# Tuning a minibinder against peptidyl-prolyl cis-trans isomerase C

The starting design was a 91-residue minibinder that laid its second helix across its target, peptidyl-prolyl cis-trans isomerase C, with further contacts from its first helix and first strand. All structures and binding changes described here were computed, not measured in the lab.

Target sequence: MADEVHCAHILVKTQKDANHLKERVLAGEDFGALAGEFSSCPSREHGGDLGWFGRGQMVKPFENAAFKAEPGEVCVCRTQFGWHVIKVLEKR

Starting design: MIIIIRRKAEEPIDKKEAKGLLKLAEKYIKKQLLKFVGIPAIVKVDVDKNGDLVLTVESESDDEEEVRSIAMLYFFEMKFYIEYRLKKMKQ

Backbone model:
């Protein structure tokens, strides 16, 4: 079982926008560039990169999605803040 | 209520060197708490004696889970931002 995940994210207001961004990433567009253009979070300045975190350090829906995904996988989850497009980069 | 969240820094942070960034993080997190909770909060972002980041939030809200969730996300965002800026200043 992985103890930590390294991921990047894009936070947007609607599910429609999150699903569109996920499709664009899966089609080969650069995740970091899309984060810089569309994310509402400060991490947009660094490609949406959040670094490493363990369990108990992030909001639960985000944590659940990130730890469920495999490295390289892109997923979408809802939090009270809107919709996150999450790219899991590594696990350790 | 009072919520305290600690985040271990990748490298020990010098509180004096980070002072402006700590104030920026306080302002940003306070703004997000006001936006989502609707109640002004008292926010402090500090560095402890080990060089790790500490967030303290004092809020009159009765919904601790909501306040904690907001604090967790945006403190993590600002931790990464602070570390990035400090690293860049030293290069």
């Amino acid at each position: 079982m992985a103890d930590e995940v390294h991921c990047a994210h894009i936070l947007v207001k609607t599910q429609k926008d999150a699903n569109h961004l996920k499709e664009r990433v899966l089609a080969g567009e650069d995740f970091g560039a899309l984060a810089g253009e569309f994310s509402s979070c400060p991490s947009r300045e660094h490609g949406g990169d959040l670094g490493w975190f363990g369990r108990g350090q992030m909001v639960k829906p985000f944590e659940n999605a990130a730890f469920k995904a495999e490295p390289g996988e892109v997923c979408v989850c809802r939090t009270q803040f809107g919709w996150h497009v999450i790219k899991v980069l590594e696990k350790r | 209520m009072i919520i305290i969240i600690r985040r271990k820094a990748e490298e020990p942070i010098d509180k004096k060197e980070a002072k402006g960034l700590l104030k920026l993080a306080e302002k940003y997190i306070k703004k997000q708490l006001l936006k989502f909770v609707g109640i002004p909060a008292i926010v402090k972002v500090d560095v402890d004696k080990n060089g790790d980041l500490v967030l303290t939030v004092e809020s009159e809200s009765d919904d601790e889970e909501e306040v904690r969730s907001i604090a967790m996300l945006y403190f993590f965002e600002m931790k990464f931002y602070i570390e990035y800026r400090l690293k860049k200043m030293k290069q």

Along helix 2, the binder's I70, L73 and Y74 gathered around target F81, while its M72 and F76 met target M58. Farther along, binder E77 hydrogen-bonded to target H9 and S43, and binder F80 and Y84 rested against target H46.

## Round 1: F76Q

F76, midway along helix 2, lay against target L50, F53 and M58. Swapping it for glutamine was predicted to improve binding greatly, and this variant became the current lead. Q76 still touched target F53 and M58 and added hydrogen bonds to the backbone of target L50 and W52. Its amide probably satisfied polar groups that a phenyl ring could only cover.

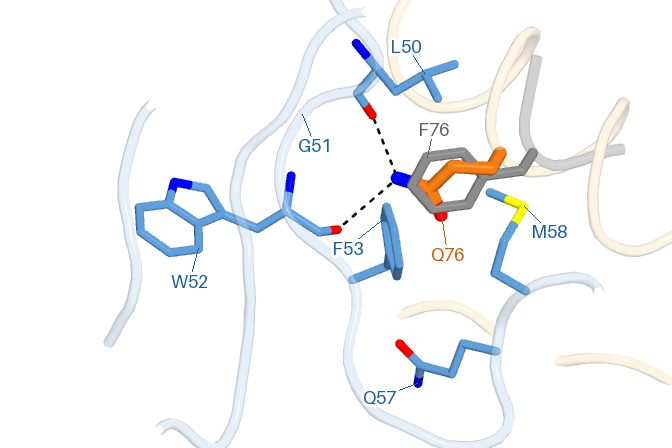
F76Q beside target L50, W52, F53 and M58, with the old side chain gray, the new one orange and target residues blue. Throughout, dashed lines are the polar contacts of just the one model drawn; the text counts only contacts that most of the models share.

## Round 2: I70L

Earlier in the same helix, I70 leaned on target F81. Leucine there was predicted to impair binding severely. L70 still reached that ring, but binder Y74 lost it, while binder S69 picked up target V59. Moving the side chain's branch point may have disturbed the local fit, though the contacts hardly explain so large a penalty.

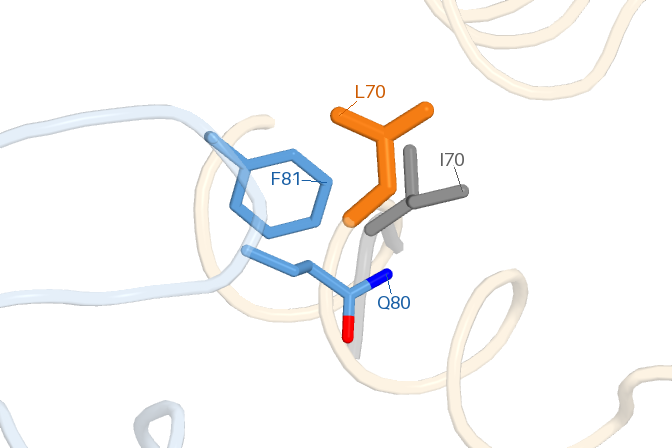
I70L next to target Q80 and F81.

## Round 3: E66L/Y74L

Both edits fell in helix 2, where E66 grazed target Q80 and Y74 sat against target F81. The pair impaired predicted binding. Each leucine kept its predecessor's contact, and binder I70 gained target Q80. Losing an aromatic partner for target F81 is a plausible cause, but neither edit was tested alone.

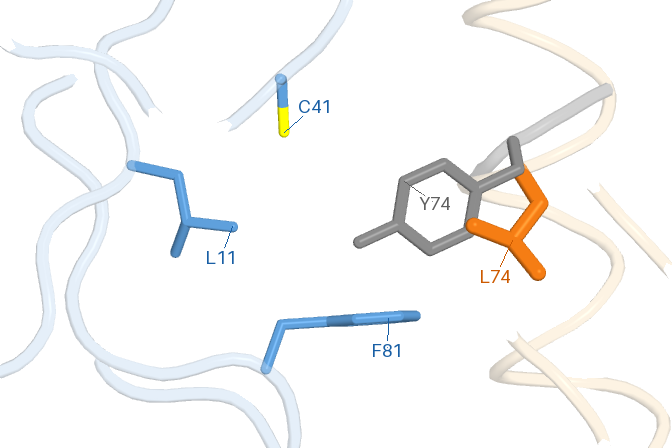
Y74L with target L11, C41 and F81.

## Round 4: E77Y/Y84S

On helix 2, E77 hydrogen-bonded to target H9 and to both the side chain and backbone of target S43, while Y84 touched target H46. Predicted binding fell sharply with these edits. Y77 bonded instead to target H46 and the backbone of target P42, which binder M78 no longer touched, and S84 made no lasting contact. Losing either the glutamate's bonds or the ring at position 84 could have been responsible.

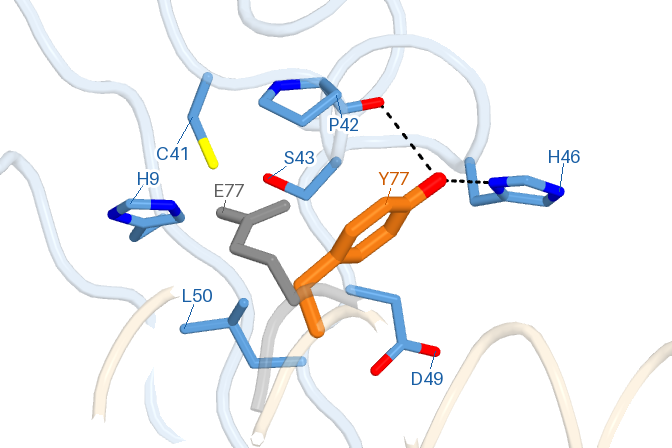
E77Y among target H9, P42, S43 and H46.

## Round 5: S69D/F80A

S69 only skimmed target V59, Q80 and F81, whereas binder F80, three helical turns away, covered target H46, D49, L50 and G51. Together the edits were predicted to improve binding, and both joined F76Q in the current lead.

D69 settled against target V59, and A80 touched only target L50. Elsewhere, binder E10 reached target W52 and binder Q76 met target L50. Removing a bulky ring may have let the binder seat more comfortably, although the aspartate's share cannot be separated out.

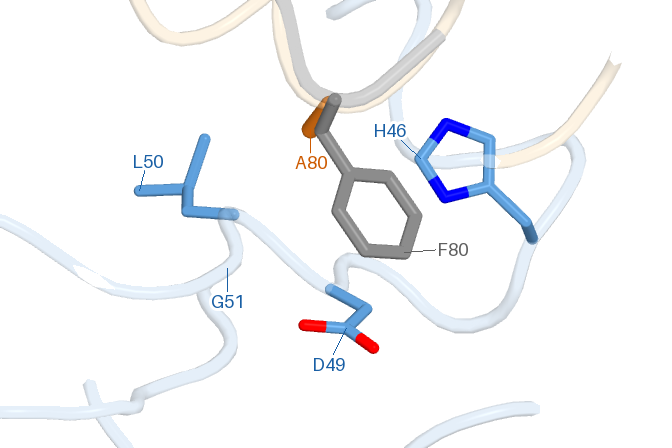
F80A facing target H46, D49, L50 and G51.

## Round 6: Y81H

Binder Y81, on helix 2, made glancing contact with target H46. Histidine left predicted binding essentially unchanged, so the current lead stayed. H81 merely brushed target E45 and H46, as might be expected at the rim of an interface.

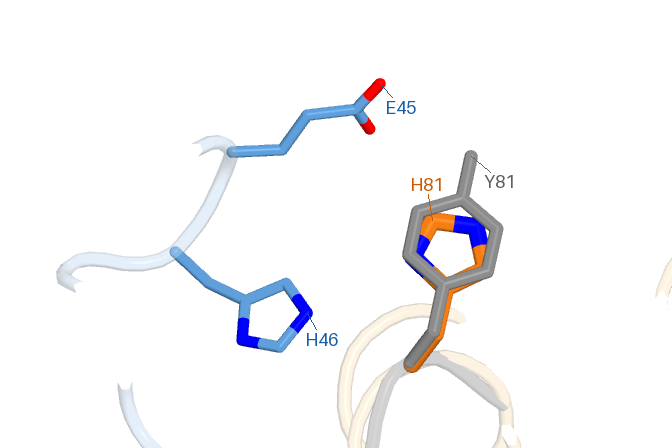
Y81H near target E45 and H46.

## Round 7: R7P/Y84Q

From strand 1, R7 lay along target Q57 and hydrogen-bonded to its backbone, while binder Y84 rested on target H46. This combination was predicted to impair binding. P7 had no stable hold on the target, Q84 kept target H46, and binder L73 gained target H84. Proline removed a hydrogen bond and may have strained the strand, but losing the tyrosine could also have mattered.

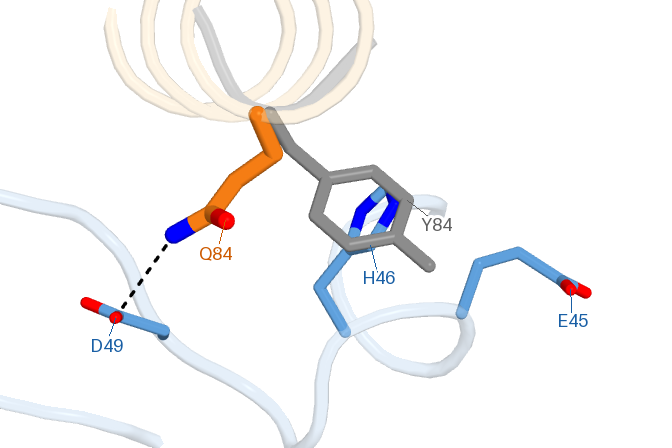
Y84Q alongside target E45, H46 and D49.

## Round 8: E77R

Besides bonding to target H9 and S43, E77 nestled against target C41, P42 and L50. Reversing its charge greatly impaired predicted binding. R77 retained only target C41 and L50, and new contacts elsewhere, including a hydrogen bond from binder D69 to target Q80, did not compensate. The site appears to need a hydrogen-bond acceptor in just the place where glutamate puts one.

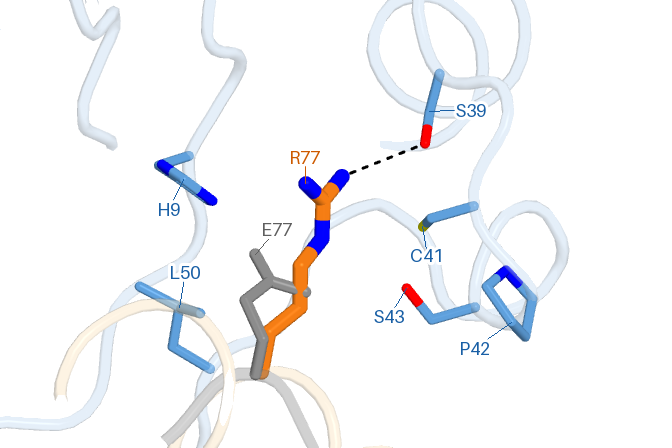
E77R amid target H9, C41, S43 and L50.

## Round 9: F36Y

F36 reached from helix 1 to target F81. Adding a hydroxyl made no real difference to predicted binding, and the edit was not kept. Y36 held the same contact, suggesting that there was room for the extra group but little use for it.

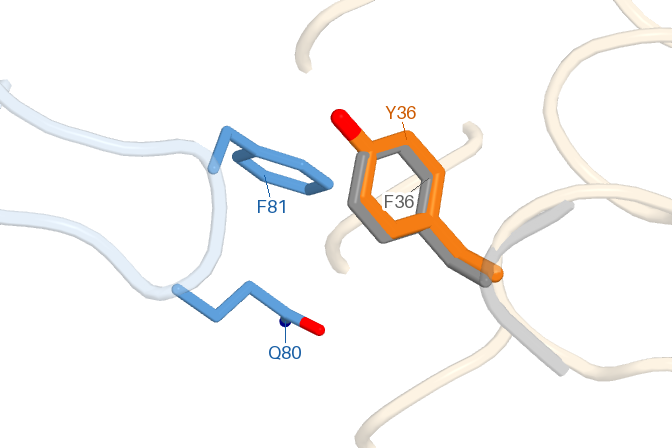
F36Y beside target Q80 and F81.

## Round 10: M72Q/L73F

These helix 2 neighbors shared target M58, with M72 also touching target Q57 and L73 touching target F81. Predicted binding stayed level with the current lead, which was retained. Q72 gave up target M58 and bonded to the backbone of target G56, while F73 extended to target H9, C41 and H84. The added contacts brought no evident net benefit.

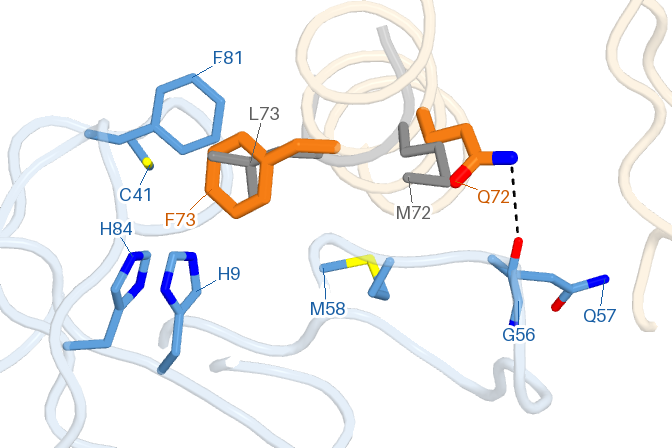
M72Q/L73F with target H9, G56, Q57, M58, F81 and H84.

## Round 11: L73F/A80S

The same edit to L73, between target M58 and F81, was now paired with one to A80, which touched target L50. The predicted effect on binding was negligible, and neither was carried forward. F73 repeated its wider reach, and S80 hydrogen-bonded to target H46 and the backbone of target D49. Binder E10 lost target W52 and binder E77 lost target P42, perhaps offsetting those gains.

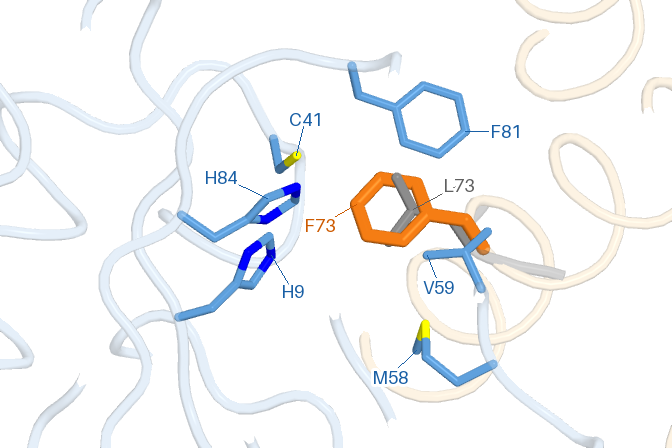
L73F surrounded by target H9, C41, M58, V59, F81 and H84.

## Round 12: R6Y/E77P

R6, on strand 1, scarcely reached target Q57, while E77 held its bonds to target H9 and S43. A large loss of binding was predicted. Y6 remained peripheral, and P77 touched target C41, S43 and L50 without hydrogen bonding. Proline, which also tends to distort helices, is the likelier cause given round 8, though it was not tested alone.

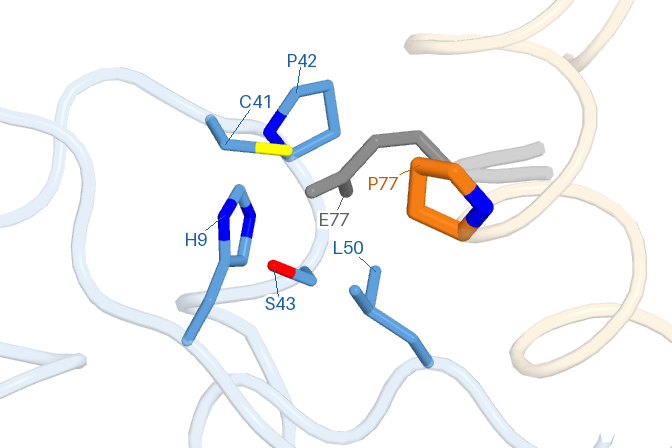
E77P against target H9, C41, P42, S43 and L50.

## Round 13: Y81N

Asparagine replaced binder Y81 at the fringe of target H46. Predicted binding held steady, as did the current lead. Target E45 gained a hydrogen bond from binder N81, a contact with binder Y84 and a salt bridge with binder R85. At the rim, such polar pairings may do little more than replace bonds to water.

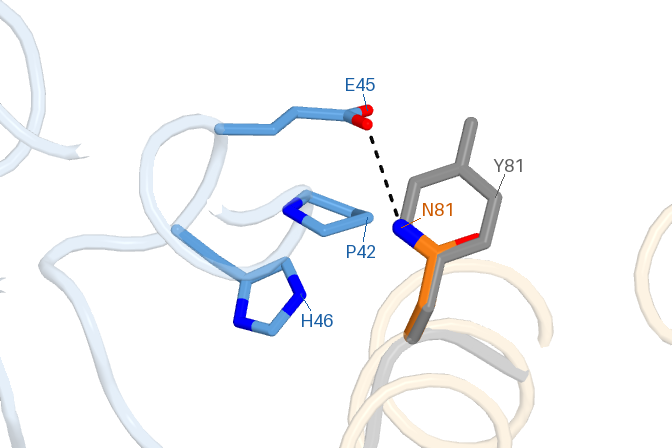
Y81N near target P42, E45 and H46.

## Round 14: A80S

A80, resting on target L50, was this time edited alone. Serine was predicted neither to improve nor to impair binding appreciably, so alanine stayed. S80 kept that contact and bonded to the backbone of target D49, possibly just repaying the cost of stripping water from its hydroxyl.

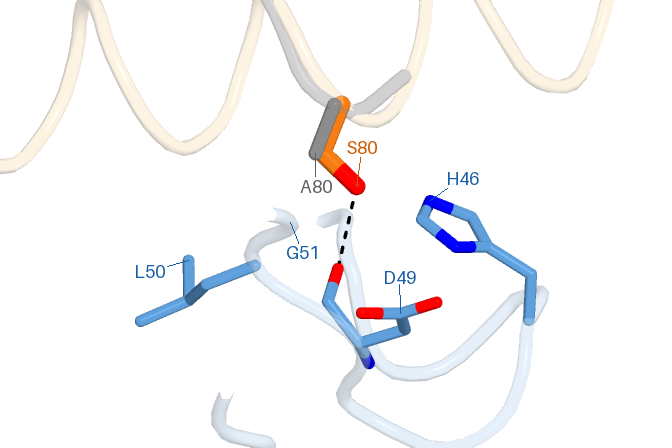
A80S facing target H46, D49, L50 and G51.

## Round 15: R6F/A80S

R6 lay at the edge of target Q57, and A80 sat on target L50. Editing both left predicted binding much as it was, and the current lead stood. F6 hardly engaged the target, while S80 again bonded to the backbone of target D49. Read with round 14, this suggests that both edits were neutral.

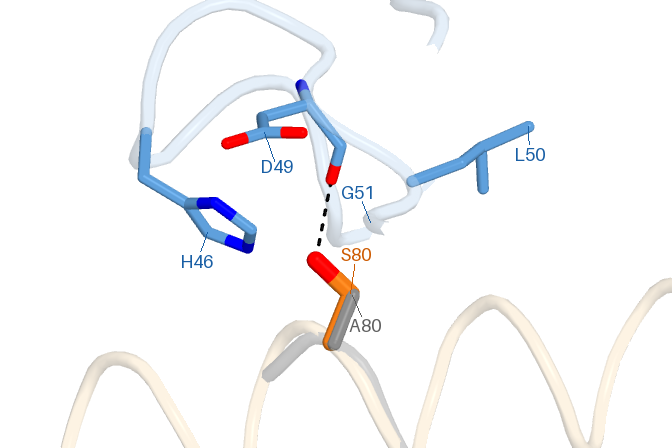
A80S with target H46, D49, L50 and G51 nearby.

## Round 16: D69N

D69, on helix 2, contacted target V59. Its uncharged counterpart gave similar predicted binding and was not adopted. N69 preserved the contact and added a hydrogen bond to target Q80, so a negative charge here seems dispensable.

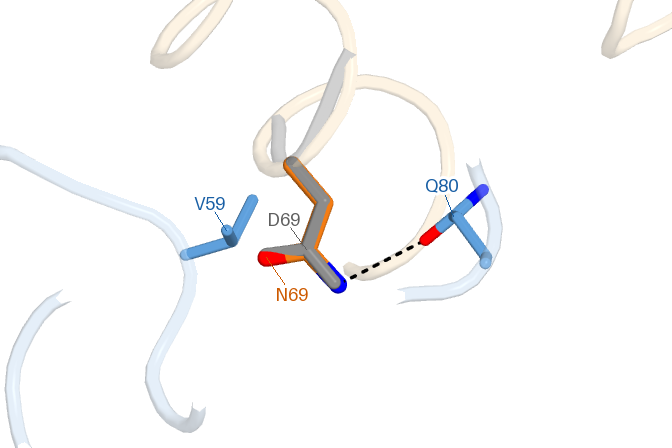
D69N beside target V59 and Q80.

## Round 17: E10A/F36E

The loop residue E10 touched target W52 and formed a salt bridge with target R92, while F36 on helix 1 met target F81. Little change in binding was predicted, and the current lead remained. A10 lost steady contact with the target, whereas E36 still lay against target F81. Neither original side chain appears essential, unless opposing effects canceled out.

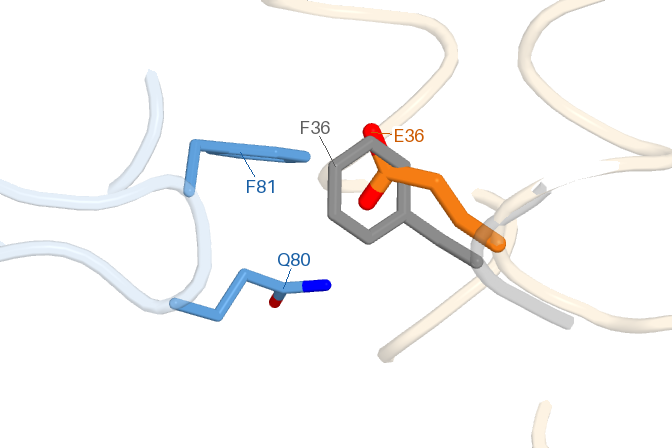
F36E next to target Q80 and F81.

## What this target wants

The best design overall came from round 5 and carried S69D/F76Q/F80A. It was predicted to bind far better than the start, with a confidently modelled interface.

Final design: MIIIIRRKAEEPIDKKEAKGLLKLAEKYIKKQLLKFVGIPAIVKVDVDKNGDLVLTVESESDDEEEVRDIAMLYFQEMKAYIEYRLKKMKQ

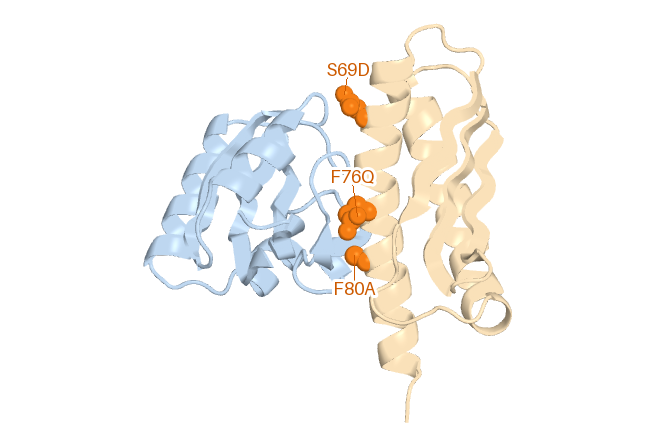
The final complex, with the target pale blue, the binder pale orange and the side chains changed by S69D/F76Q/F80A as orange spheres.

The predictions favor an interface carried by helix 2, with precisely placed polar side chains at its center: glutamine at 76 for the backbone of target L50 and W52, and glutamate at 77 for target H9 and S43. Around target F81, they favor isoleucine at binder position 70. Paired edits give more tentative support to a small residue at 80, aspartate or asparagine at 69, and keeping binder R7, Y74 and Y84.

Binder positions 6, 10, 36, 72, 73 and 81 tolerated at least some substitution, but extra contacts there did not improve predicted binding. The edits to avoid are those that displace E77, even the modest swap of I70 for leucine, and probably prolines in the contacting helix or strand.